# Nanobody substitutions against an S4 RNA-binding domain

The target is the S4 RNA-binding domain of tyrosine--tRNA ligase 1 from Bacillus licheniformis.

Target sequence: LPLVEILVQSKLSPSKRQAREDITNGAVYVNGERRTDVADVLTADDRIEGQFTVIRRGKKKYFLLTY

Starting nanobody, numbered sequentially along the chain: QLQLQESGPGLVKPSETLSLTCTVSGGSSSFRIYIWSWIRQPPGKGLEWIGHIIAAVVTDYNPSLENRVTISVDTSKNQFSLKLSSVTAADTAVYYCARSPIRGGDADDYDYRGQGTLVTVSS

Co-folded model of the target and the binder:
């Protein structure tokens, strides 16, 4: 599940171009960990208790990805 | 009706750890779908965000405090807690716990807040 696609589908980023920029600029966190690789893909290891992942863009915008 | 209630010692000695608990009652809210925050108001000053915990495990702290702050959840007791280590008189404040929904706003858009509890740091 590509991180860029998650950012756009969640509306944390308005476009794929902005999502790549947000990742590159260090504004994106997955489960509290900064992710800066625009090719990053979420895996089962990113699932808290197999059930959700917490995505943040910037200082206070969150999205709860549920499975 | 959901209610948040702060509890803990009102007096803490310098260099010790301030420890507060927020008890969540009056509902069956899951800790995992909300943002649970600690904030404080020093005497004569504005509100200061301390930190929050999301999904019961993911924390984010005010950078000015992050080396001294731990926030945790105990789902079995319907509680989340603040520990602030190495306190000084500057940590004297009214402390509040608060909740925000993950959807529909920013992390500081609190939908419930406790009444607050004064903690004085003094010898």

Every structure, and every gain, loss or tie in binding, is computed rather than measured.

## CDR2 and CDR3 around target Tyr62

Problem: Binder Val57 rests on target Ile48, while Asp60 forms a salt bridge with target Arg56, and Asp106 with target Lys60 and Lys61. Would Val57Tyr, Asp60Glu and Asp106Lys be expected to raise or lower binding?

Solution: Neither; predicted binding hardly moves, and the start remains the incumbent. Tyr57 and Glu60 add hydrogen bonds to target Glu49 and Tyr62, respectively, but Lys106 loses both salt bridges. Gains and losses may cancel.

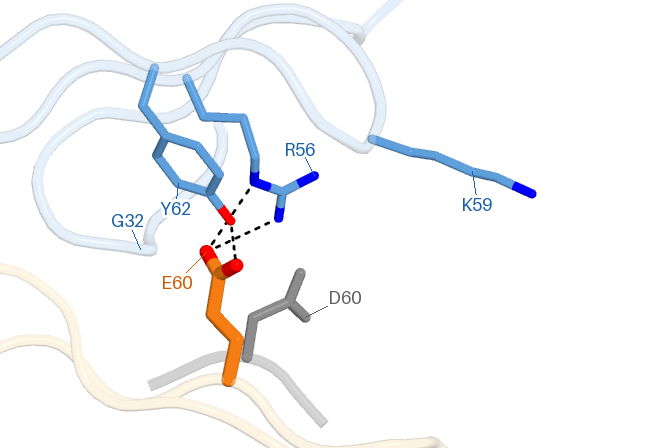
Asp60Glu, old side chain gray and new orange, with target Arg56, Lys59 and Tyr62 in blue. Here and below, any dashes link polar atoms that lie close in one sampled model; only those that persist from model to model count as bonds in the text.

Problem: Binder His52 hydrogen-bonds to target Tyr62, Asp60 pairs with target Arg56, and Ile102 lies against target Tyr62, Phe63 and Leu64. How does a candidate with His52Tyr, Asp60Gln and Ile102Phe bind?

Solution: More weakly than the incumbent, by prediction. No reliable pose emerges, so crowding by the larger rings is only a guess.

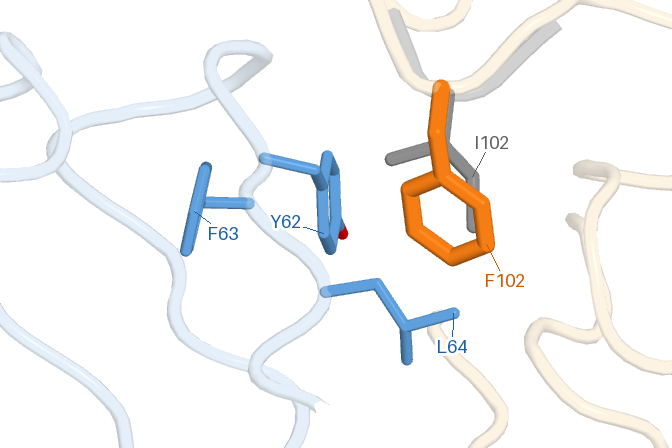
Ile102Phe beside target Tyr62, Phe63 and Leu64.

Problem: Is Ile102Trp alone, against those same three target residues, a neutral change?

Solution: No, it is predicted to be detrimental. Its contacts are uncertain, but tryptophan may be too bulky beside this strand.

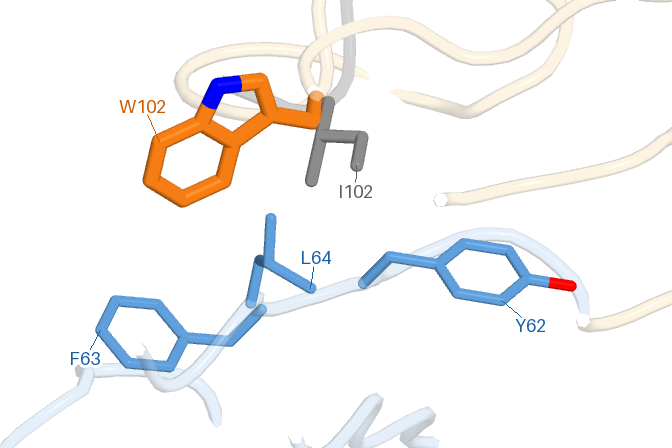
Ile102Trp beside target Tyr62, Phe63 and Leu64.

Problem: Binder His52, Ile54 and Ile102 all touch target Tyr62, and Ile54 also meets target Val54. Do His52Gln, Ile54His and Ile102Asn improve binding, or are they a liability?

Solution: Neither; they are computed to be neutral. Gln52 keeps the hydrogen bond and His54 also reaches target Leu64, perhaps offsetting Asn102's lack of lasting contact.

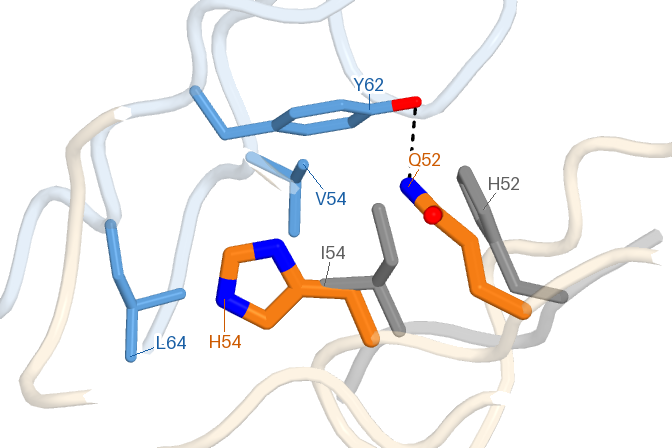
Ile54His and His52Gln with target Val54, Tyr62 and Leu64.

Problem: Binder Ile33 grazes target Leu64, and His52 hydrogen-bonds to target Tyr62. Would Ile33Leu with His52Tyr raise or lower predicted binding?

Solution: Lower it, most likely, and the pose is uncertain. Tyrosine may not fit where histidine and glutamine do, though it is not tested alone.

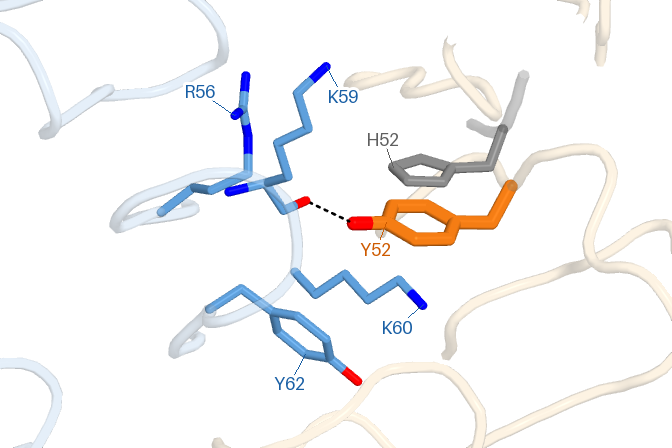
His52Tyr among target Arg56, Lys59, Lys60 and Tyr62.

Problem: Binder Asp106 pairs with target Lys60 and Lys61. How does Asp106Glu compare with the incumbent?

Solution: It is expected to bind about as well. Glutamate keeps both salt bridges, suggesting that the flexible lysines accommodate a longer acid.

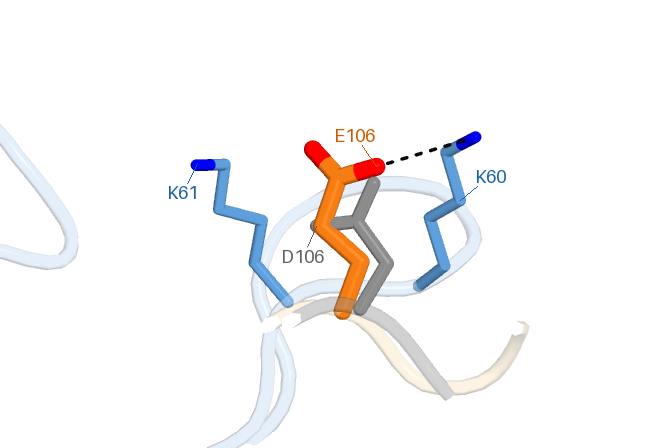
Asp106Glu with target Lys60 and Lys61.

Problem: Binder Asp60 pairs with target Arg56, and Ile102 covers target Tyr62 through Leu64. Is Asp60Met with Ile102Arg neutral?

Solution: No, modelled binding falls, with no dependable pose. Removing an acid could hurt, as could placing a long, charged side chain against hydrophobic residues.

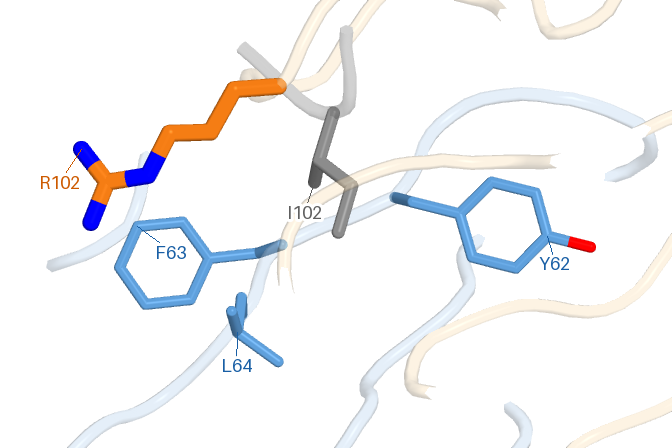
Ile102Arg, laid onto the incumbent's pose, with target Tyr62, Phe63 and Leu64.

Problem: Does Ile102Ala, trimming the side chain that covers target Tyr62 through Leu64, help or hinder binding?

Solution: It greatly improves predicted binding and becomes the incumbent. Binder Ala102 and Gly104 form backbone-to-backbone hydrogen bonds with target Leu64 and Tyr62, respectively, although Ala55 leaves target Phe52. The small side chain probably lets CDR3 lie close enough to pair with the strand.

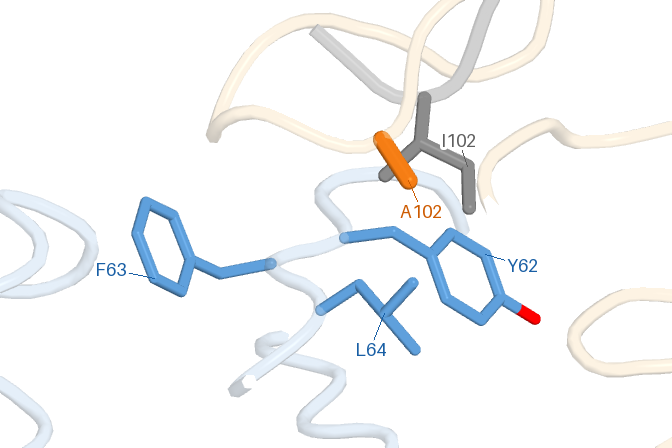
Ile102Ala beside target Tyr62, Phe63 and Leu64.

## CDR1 and CDR2 around target Glu49

Problem: Binder Ser30 has no lasting contact, and Val57 rests on target Ile48. Would Ser30Asp with Val57Arg be expected to raise or lower binding?

Solution: Raise it, by prediction, and both are carried forward. Asp30 stays unengaged, while Arg57 keeps the Ile48 contact and pairs with target Glu49. Binder Ala102 gains packing against target Leu64, and Arg103 a hydrogen bond to target Thr66. The charge pair plausibly helps, but neither substitution is isolated.

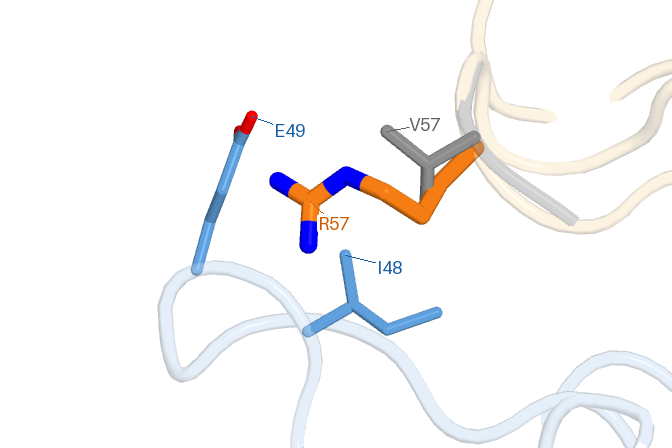
Val57Arg with target Ile48 and Glu49.

Problem: Binder Arg32 engages target Glu49, Gln51 and Phe52, while Asp60 and Gly105 only brush the region around target Tyr62. How does a candidate with Arg32Gly, Asp60Gly and Gly105Asp bind?

Solution: Far more weakly, as modelled. Gly32 loses arginine's salt bridge, hydrogen bond and packing, and CDR3 loses contacts with target Phe63 and Leu64. Removing the arginine is a likely cause, though the other substitutions may contribute.

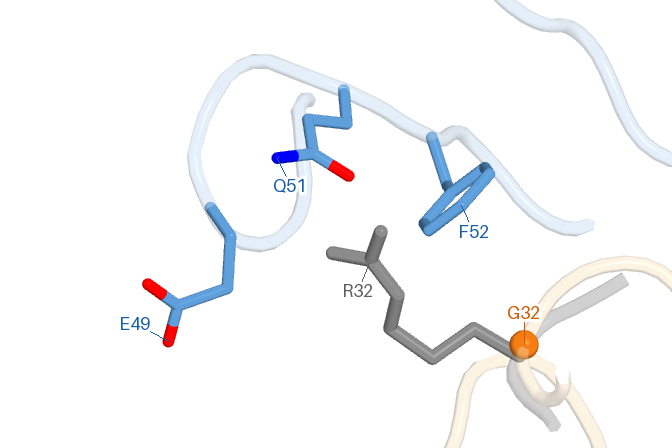
Arg32Gly with target Glu49, Gln51 and Phe52.

## CDR3, the target lysines and the flanking contacts

Problem: Binder Ala107 nestles against target Lys60 and Tyr62, sharing a backbone hydrogen bond with the lysine. Is Ala107Glu neutral?

Solution: No, it is predicted to be severely detrimental. Glu107 only skims target Lys59 and Lys60, the backbone bond disappears, and binder Asp106 loses its Lys60 salt bridge. Fit apparently matters more here than complementary charge.

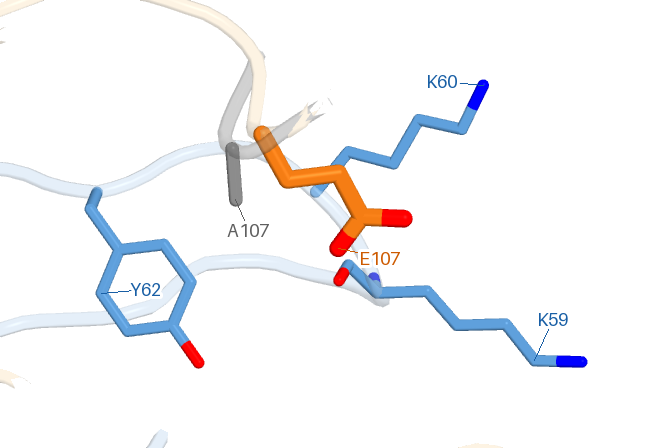
Ala107Glu with target Lys59, Lys60 and Tyr62.

Problem: Binder Ala102 and Arg103 hydrogen-bond to the backbone of target Leu64, and Arg103 also meets target Phe63 and Thr66. Is Ala102Val with Arg103Asn an improvement or a liability?

Solution: Neither; computed binding is similar. The hydrogen bonds go and Asn103 makes little contact, but Val102 lies against target Tyr62 through Leu64, which may compensate.

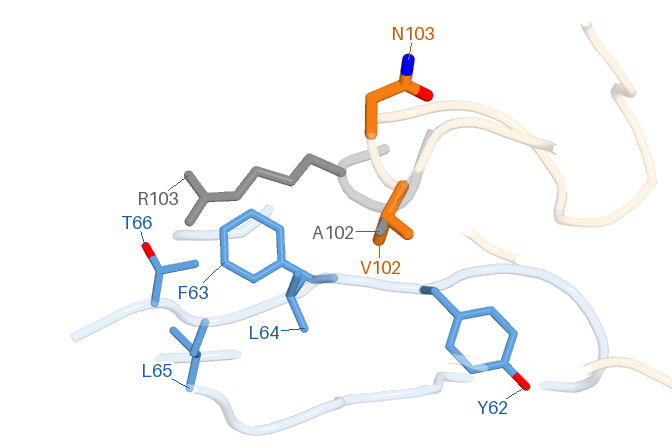
Arg103Asn and Ala102Val along target Tyr62 through Thr66.

Problem: Binder Ile33 now rests on target Phe52 and Leu64, Asp60 grazes target Tyr62, and Asp106 pairs with target Lys60 and Lys61. Would Ile33Leu, Asp60Thr and Asp106Ser raise or lower binding?

Solution: Neither, by prediction. Leu33 keeps only Phe52 and Ser106 loses the salt bridges, while Thr60 hydrogen-bonds to Tyr62. Those bridges may be worth little, as is common near water.

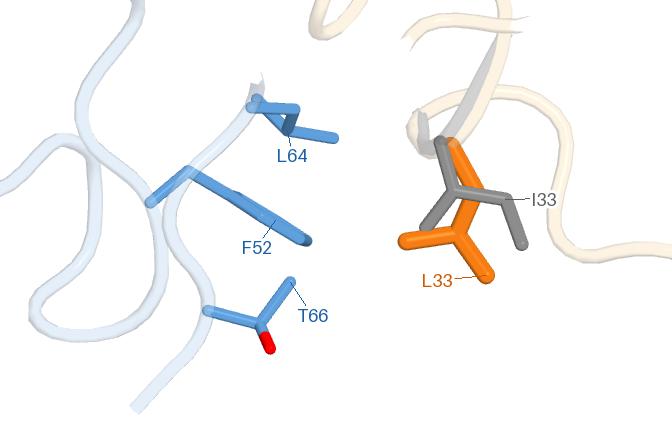
Ile33Leu with target Phe52, Leu64 and Thr66.

Problem: Binder Ile33 touches target Phe52 and Leu64, Arg57 pairs with target Glu49, and Asp108 with target Lys60. How does a candidate with Ile33Leu, Arg57Gly and Asp108Tyr bind?

Solution: Much like the incumbent, as modelled. Both salt bridges vanish, though Tyr108 still leans on Lys60, and binder Ala55 joins Leu33 on target Phe52. The contacts do not readily explain the tie.

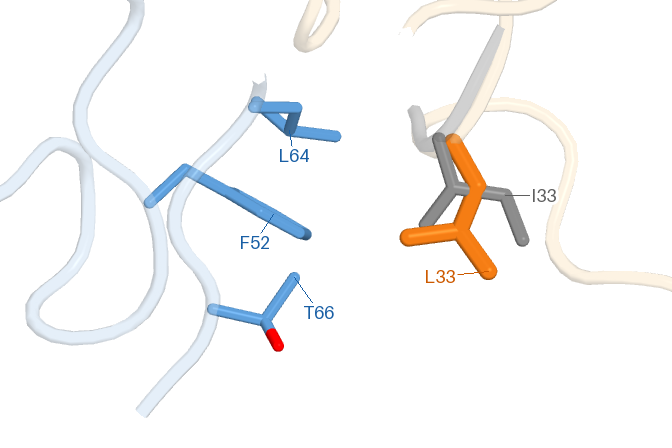
Ile33Leu beside target Phe52, Leu64 and Thr66.

Problem: Binder Asp106 still pairs with target Lys60 and Lys61. Is Asp106Glu neutral in this incumbent?

Solution: Yes, it is predicted to be. Glu106 touches both lysines but bridges only Lys60, suggesting a tolerant position.

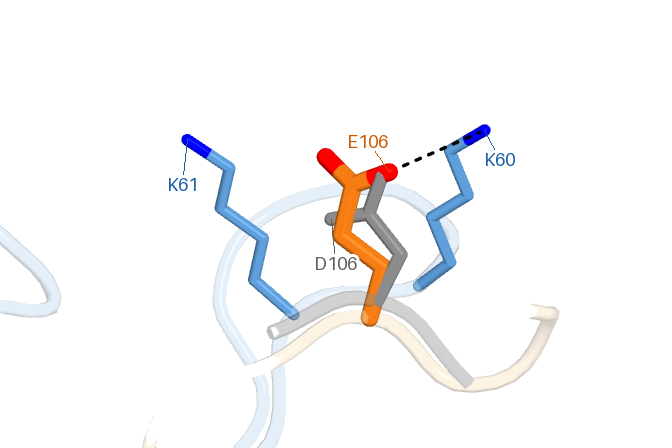
Asp106Glu beside target Lys60 and Lys61.

Problem: Binder Ala107 sits against target Lys60 and Tyr62. Does Ala107Asp improve binding, or is it a liability?

Solution: It is a major predicted liability, with no trustworthy pose. Like glutamate, aspartate is probably too large or too polar for this spot.

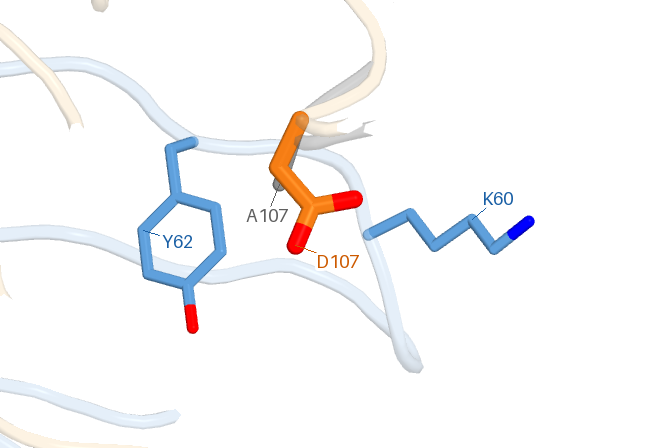
Ala107Asp with target Lys60 and Tyr62.

Problem: Binder Ser29 has no lasting contact, Arg103 meets target Phe63, Leu64 and Thr66, and Gly105 skims target Lys60 through Tyr62. Would Ser29Asp, Arg103Asn and Gly105Ala raise or lower binding?

Solution: Raise it, by prediction, and all three are kept. Asn103 retains the Phe63 contact and the hydrogen bond to Leu64's backbone, but loses Thr66. Binder Ala102 loses its backbone bond, and neither Asp29 nor Ala105 steadily touches the target, so the contacts leave this gain unexplained.

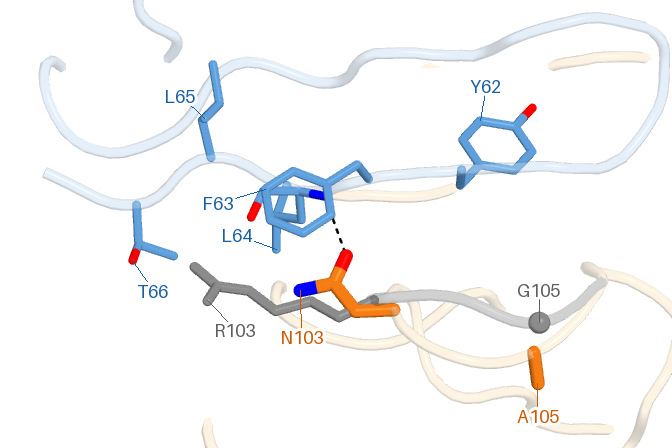
Arg103Asn and Gly105Ala along target Tyr62 through Thr66.

## The whole interface

The best design carries Ser29Asp, Ser30Asp, Val57Arg, Ile102Ala, Arg103Asn and Gly105Ala. It is predicted to bind far better than the start, with a confidently modelled interface.

Final sequence: QLQLQESGPGLVKPSETLSLTCTVSGGSDDFRIYIWSWIRQPPGKGLEWIGHIIAARVTDYNPSLENRVTISVDTSKNQFSLKLSSVTAADTAVYYCARSPANGADADDYDYRGQGTLVTVSS

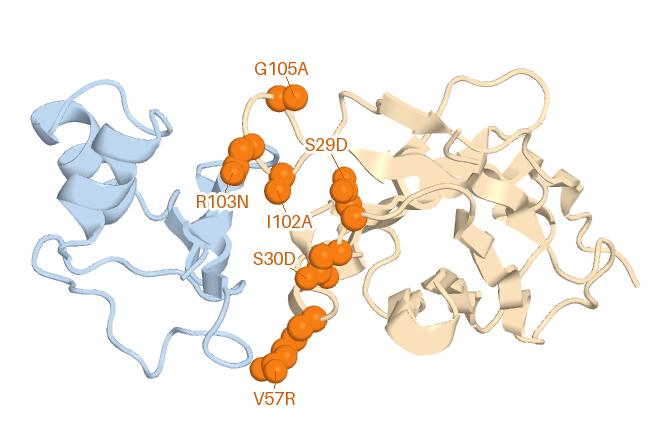
The final complex, target pale blue and binder pale orange, with side chains that differ from the start as orange spheres.

The predictions favor a CDR3 lying close along target Lys60 through Leu64, with alanine at binder positions 102 and 107. They also favor keeping binder Arg32 against target Glu49, Gln51 and Phe52, and a modestly sized hydrogen-bonding residue at 52 facing target Tyr62. Binder Ile33, Ile35, Ile54 and Val58 supply hydrophobic packing across target Phe52, Val54, Tyr62 and Leu64.

Acids at binder positions 60, 106 and 108 complement the target's arginine and lysines but appear replaceable, as does Arg57, whose salt bridge is absent from the final model. Above all, the predictions favor avoiding bulky side chains at 102 and acids at 107, and more tentatively tyrosine at 52.